A lysine near the end of the target chain sits at the heart of this site, offering a binder both a strand backbone to pair with and a long, charged side chain. The target is an ASCH domain-containing protein from the Terrabacteria group, and the design is a 94-residue minibinder. All structures here are modeled, so every effect on binding is a prediction rather than a measurement.

Target sequence: MEHIMKLYASNFTSLANNNKTREYRLNDSKRRLIKPTDTIRFQKLPDYDEEVIAEVLKREDFPNWYSCYEKYFDEDFKERYRDVEEVVQNTYNGYYTEEETKENGCVVFTIKVLQKIKK

Starting binder: GIHILKIGGKEALVSVEVIERKKDSVTVRVTQLNKGFNENSVAMKLADYIEDKLKEKGIKIKKIRIFFKPKQVEISFKVEPEHVDEVISLVKNN

Co-folded model of the target and the binder:
Amino acid sequence: MEHIMKLYASNFTSLANNNKTREYRLNDSKRRLIKPTDTIRFQKLPDYDEEVIAEVLKREDFPNWYSCYEKYFDEDFKERYRDVEEVVQNTYNGYYTEEETKENGCVVFTIKVLQKIKK
Amino acid sequence: GIHILKIGGKEALVSVEVIERKKDSVTVRVTQLNKGFNENSVAMKLADYIEDKLKEKGIKIKKIRIFFKPKQVEISFKVEPEHVDEVISLVKNN
Repeated sequence: MEHIMKLYASNFTSLANNNKTREYRLNDSKRRLIKPTDTIRFQKLPDYDEEVIAEVLKREDFPNWYSCYEKYFDEDFKERYRDVEEVVQNTYNGYYTEEETKENGCVVFTIKVLQKIKK
Repeated sequence: GIHILKIGGKEALVSVEVIERKKDSVTVRVTQLNKGFNENSVAMKLADYIEDKLKEKGIKIKKIRIFFKPKQVEISFKVEPEHVDEVISLVKNN
């Protein structure tokens, strides 16, 4: 099953530069539909001139950002952040509120890039 | 054909072979001849090079697709049908 996610340029470029990555999201109703072996089509906003198609290898559900960032800090965050708390604060400051995190939890998708498309 | 790509201050030698010709597209296989380069960087750099050379000739690429397969990278270039031969020529002559 294919799922669509839209990303503005800075977040899209980070995804586009790797063949494998982890995608960190609020575990809302749309993300709960995503299963291993499904594909995600990431579309670049605002022009839709680039896309990345990735396979979901694994999904991992967490109650909060602290738990998922703690698990993957050394692999995904230690070059950019001092510690897990800094990543959590950056998330609350720029992406998701603490309230919606408590309501939904979060999810980590391990993905493998299958295809990159430039129009 | 053999192409030289500058990546991170080093030169990647890549073999670029046409593996499929369609009415409006050309697909190539990209193989690193000297090891040690990130395959995503090689693929993107080669795609940019081909696009730039075609732009110099007034040829617009309608779509580029990069396929990351287990043992090889493939790149598809979609162009107007009258430009397919020029894409093939560029791949062979560099």

That lysine is K116. The binder's fourth strand pairs with the target's backbone at L114, K116 and K118, while its first helix reaches target N17, K116 and K118. Each trial makes one or more swaps in the current lead, the best binder so far.

Trial 1 swaps R to K at position 65, where the arginine rests against target I117. The predicted affinity trails that of the current lead by a wide margin. The variant has no reliable docked arrangement to inspect, but positive charge alone seems insufficient here.

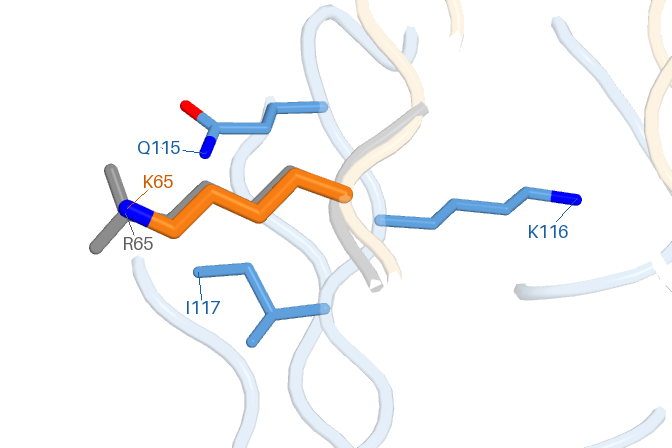
R to K at position 65, with the old side chain gray, the new one orange, and target Q115, K116 and I117 blue. Only one of the repeated predictions is pictured each time, with dashes for its possible hydrogen bonds; some don't hold up in repeat predictions, and the text doesn't count them.

Trial 2 combines R to A at position 65 with F to N at position 68. The arginine touches target I117; the phenylalanine lies against V113, L114 and K116 and pairs with the L114 backbone. Together the swaps make predicted binding much weaker. The binder's placement becomes uncertain, plausibly through lost packing, though neither swap can be blamed individually.

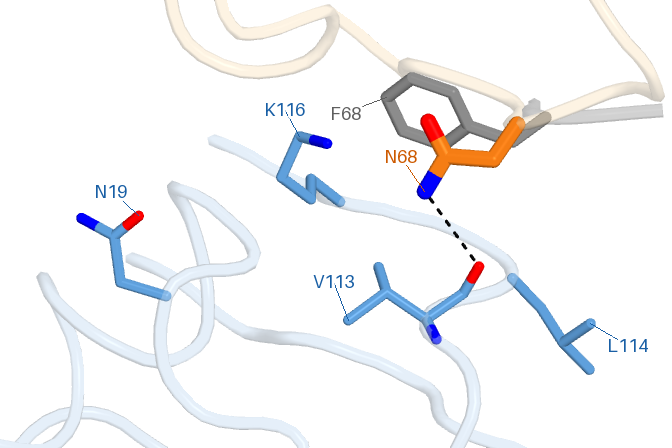
F to N at position 68, with target N19, V113, L114 and K116.

Trial 3 swaps I to V at position 66, whose backbone hydrogen-bonds to that of target K116. With valine in place, the target is expected to be engaged worse than by the current lead. No dependable complex emerges. Valine can make the same backbone bond, so the missing carbon may matter for packing.

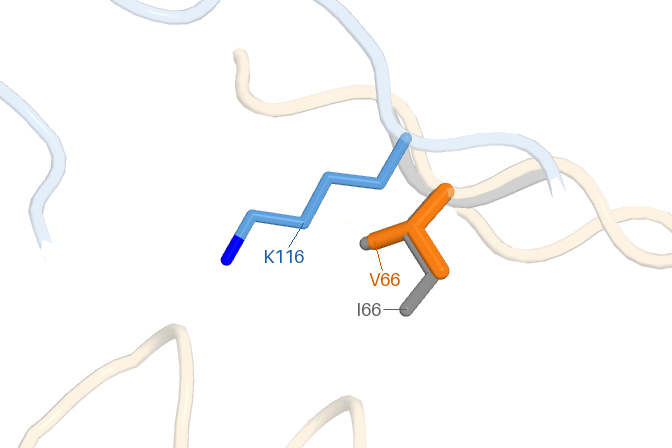
I to V at position 66, beside target K116.

Trial 4 swaps E to Q at position 39, a helix residue that only grazes target N19. In the prediction, this hurts binding badly. The bound geometry is unresolved, and so faint an original contact does not explain the loss.

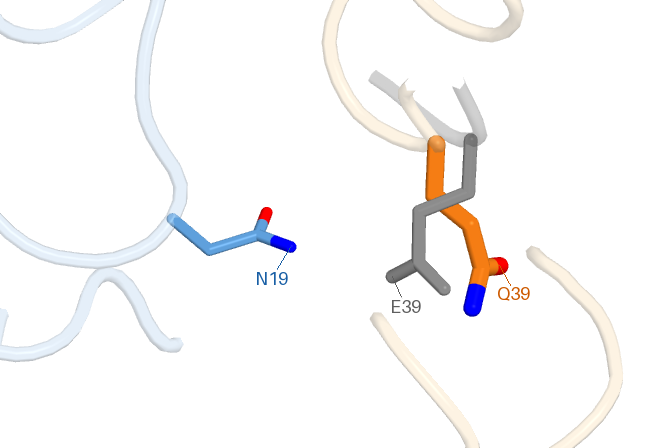
E to Q at position 39, beside target N19.

Trial 5 swaps F to L at position 68, replacing the ring that meets target V113, L114 and K116. The computed affinity falls far below the current lead's. The binder finds no convincing placement, suggesting that a smaller hydrophobic group cannot stand in for the broad ring.

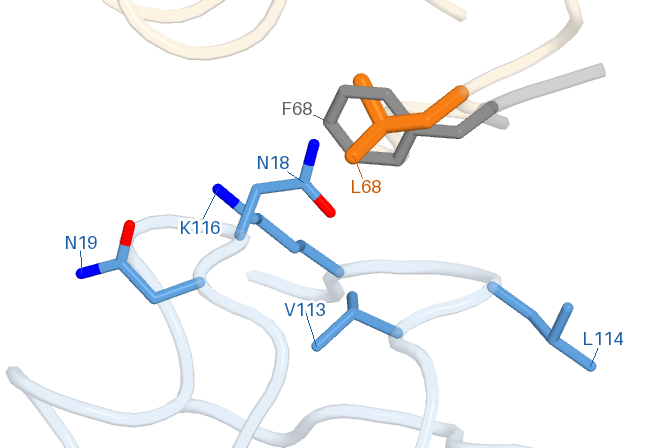
F to L at position 68, with target N18, N19, V113, L114 and K116.

Trial 6 pairs N to H at position 40 with S to Q at position 41. The asparagine hydrogen-bonds to target K116 and the N17 backbone, while the serine has no lasting contact. The pair makes predicted binding stronger, and both swaps carry forward.

Binder H40 now bonds to the target's A16 backbone and nestles against N17, N18 and V113, while Q41 just brushes N17. Binder N38 gains a bond to the N17 backbone, and binder M44 settles against K116 as F68 leaves it. A closer fit along the helix probably helps, but the swaps share the credit.

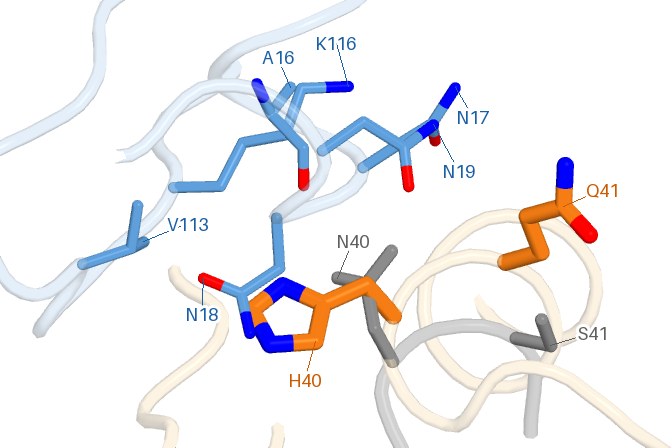
N to H at position 40 and S to Q at position 41, with target A16, N17, N18, N19, V113 and K116.

Trial 7 swaps F to A at position 68, whose ring now covers target V113, L114 and Q115. With alanine in place, modeled engagement is far worse than with the current lead. No trustworthy arrangement results, likely because a methyl group leaves most of that patch uncovered.

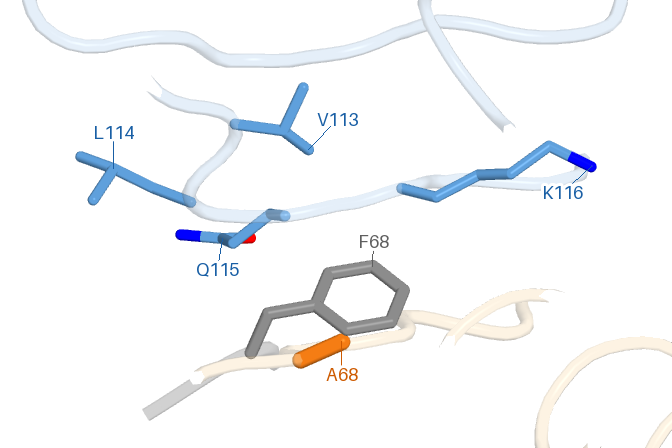
F to A at position 68, laid onto the earlier design's pose, with target V113, L114, Q115 and K116.

Trial 8 swaps E to Y at position 51, where the glutamate forms a salt bridge with target K118. This hurts predicted binding severely. The new contacts cannot be read with confidence, but losing the lysine's charge partner is a reasonable explanation.

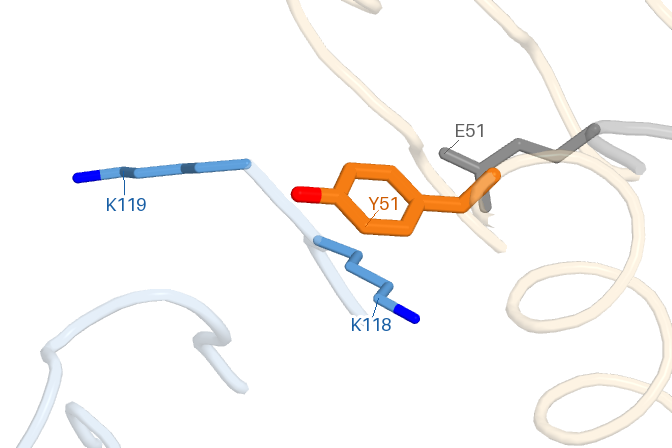
E to Y at position 51, with target K118 and K119.

Trial 9 combines R to F at position 65, next to target I117, with F to L at position 68, over V113, L114 and Q115. The expected affinity lags far behind the current lead's, and the docking is uncertain. Leucine was already costly alone in an earlier design, so this says little about phenylalanine at 65.

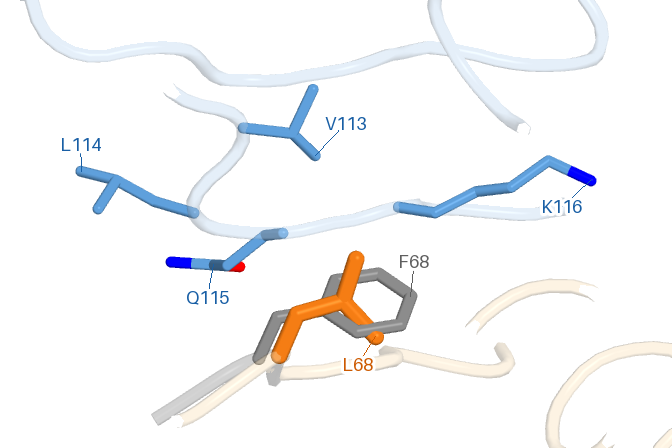
F to L at position 68, laid onto the earlier design's pose, with target V113, L114, Q115 and K116.

Trial 10 swaps F to R at position 67, which leans on target Q115. The swap makes modeled binding weaker. Arginine still touches Q115, and binder H40 and F68 regain their contacts with target K116. However, binder N38 and H40 lose their bonds to the backbones of N17 and A16, suggesting that the interface shifts into a less favorable fit.

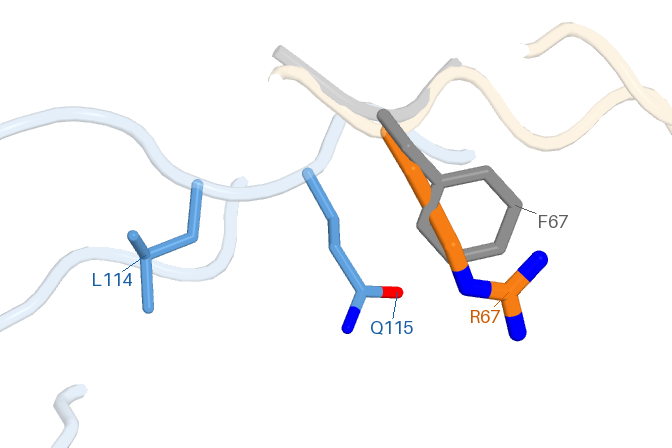
F to R at position 67, with target L114 and Q115.

Trial 11 swaps H to L at position 40, where histidine bonds to target A16 and touches N17, N18 and V113. With leucine in place, the target is predicted to be held less well. The complex is poorly defined, perhaps because leucine's side chain offers no hydrogen bond to this largely polar patch.

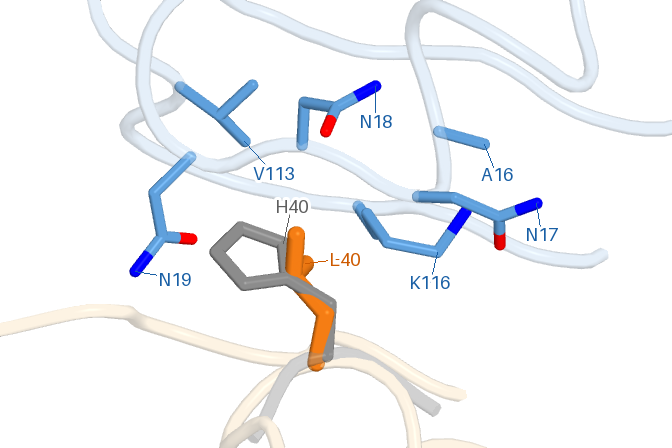
H to L at position 40, with target A16, N17, N18, N19, V113 and K116.

Trial 12 swaps I to Y at position 64, which pairs backbone to backbone with target K118. This helps predicted binding, and the variant becomes the current lead. Tyrosine keeps the backbone bond and also lies against K118, although binder K63 loses its packing against I117. Aromatic rings suit lysine's long hydrocarbon stem, which may explain the gain.

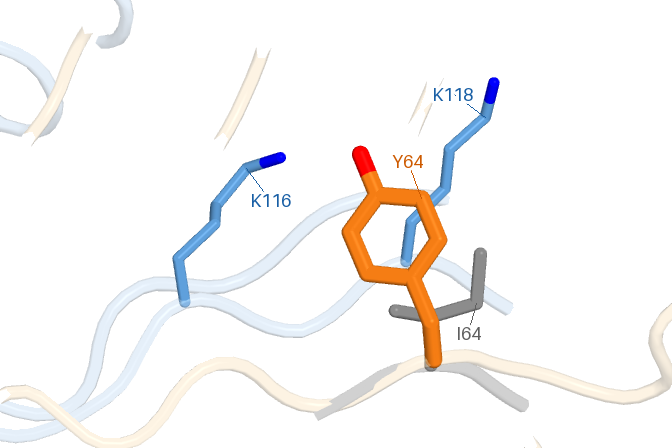
I to Y at position 64, with target K116 and K118.

Trial 13 combines E to P at position 39 with D to N at position 52, neither of which touches the target consistently. The computed affinity exceeds that of the current lead, so both swaps stay. The new residues make no steady contact either, leaving the gain unexplained by the interface. An effect on the helix itself is possible.

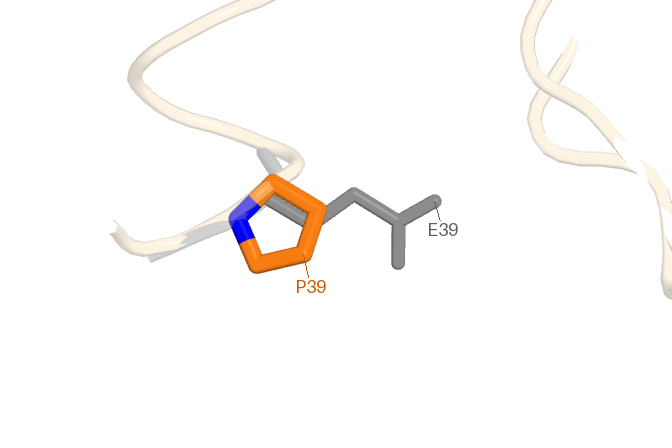
E to P at position 39, with no target residue close enough to draw.

Trial 14 pairs M to D at position 44 with K to E at position 63. The methionine sits against target A16, N17 and K116, while the lysine skims K118 and K119. The pair makes predicted binding weaker.

Binder D44 forms a salt bridge with K116 and E63 rests on K119, but N38 and H40 lose their bonds to the target backbone, and H40 slips off N17. The new contacts apparently fail to repay those losses.

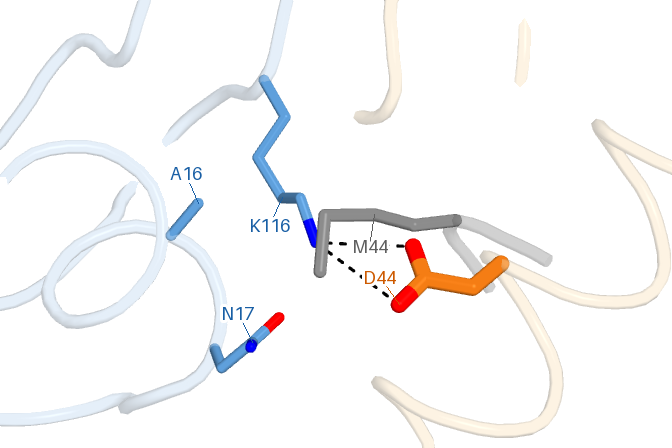
M to D at position 44, with target A16, N17 and K116.

Trial 15 swaps Q to Y at position 41, on the fringe of target N17. With tyrosine in place, the target is modeled as engaged about as well as by the current lead, which keeps its glutamine. The ring also only grazes N17, so its bulk probably goes unused.

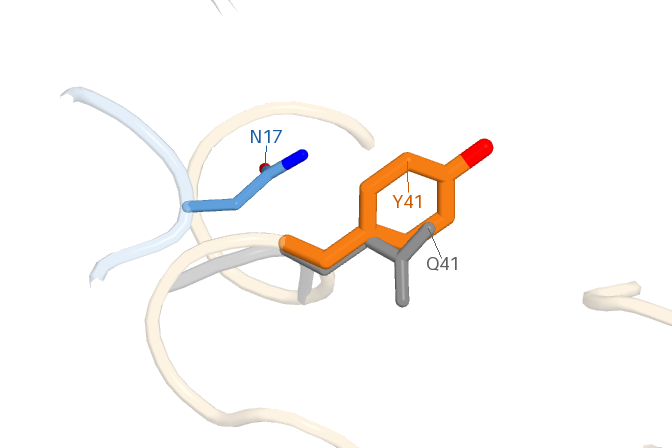
Q to Y at position 41, beside target N17.

Trial 16 swaps K to E at position 63 alone, where the lysine lightly touches target K118 and K119. This helps computed binding, and the swap is kept. Glutamate settles against K119, and its negative charge likely suits the target's lysine-rich tail. That also points to aspartate at 44 as the liability in trial 14.

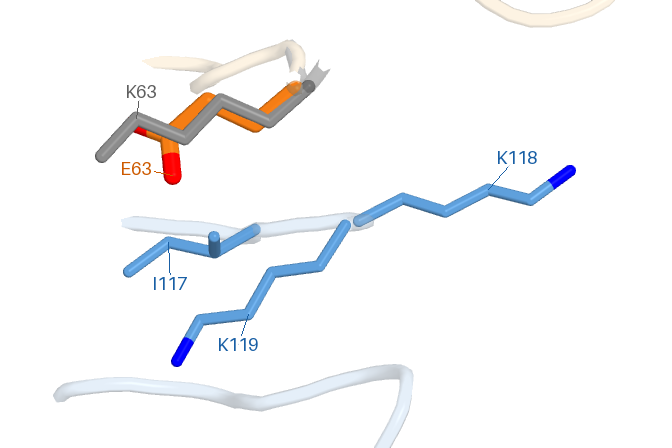
K to E at position 63, with target I117, K118 and K119.

The best design overall comes from trial 16 and carries P39, H40, Q41, N52, E63 and Y64. It is predicted to bind far better than the start, with a confidently modeled interface.

Final binder: GIHILKIGGKEALVSVEVIERKKDSVTVRVTQLNKGFNPHQVAMKLADYIENKLKEKGIKIKEYRIFFKPKQVEISFKVEPEHVDEVISLVKNN

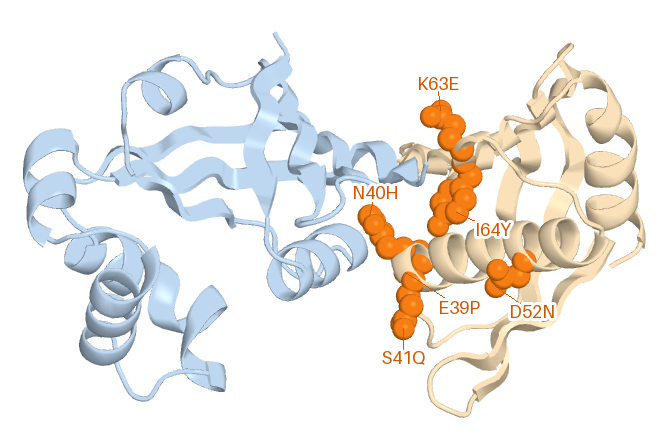
The whole final complex, with the target pale blue, the binder pale orange, and side chains that differ from the start as orange spheres.

For this target, the predictions favor a binder strand whose positions 64, 66 and 68 pair with the backbones of target K118, K116 and L114. They prefer aromatic rings at 64, 67 and 68, isoleucine at 66, and arginine at 65, which in the final model both touches target I117 and hydrogen-bonds to Q115. Acidic residues suit the target's tail, with binder D48 and E51 forming salt bridges to K118 and E63 meeting K119.

In and beside the helix, they favor binder N38 and H40 bonding to the backbones of target N17 and A16, with methionine at 44 supplying nonpolar packing. Position 41 accepts glutamine or tyrosine. They argue against shrinking 66 or 68, trading arginine for lysine at 65, removing the charge at 51, or placing glutamine at 39, leucine at 40, aspartate at 44 or arginine at 67.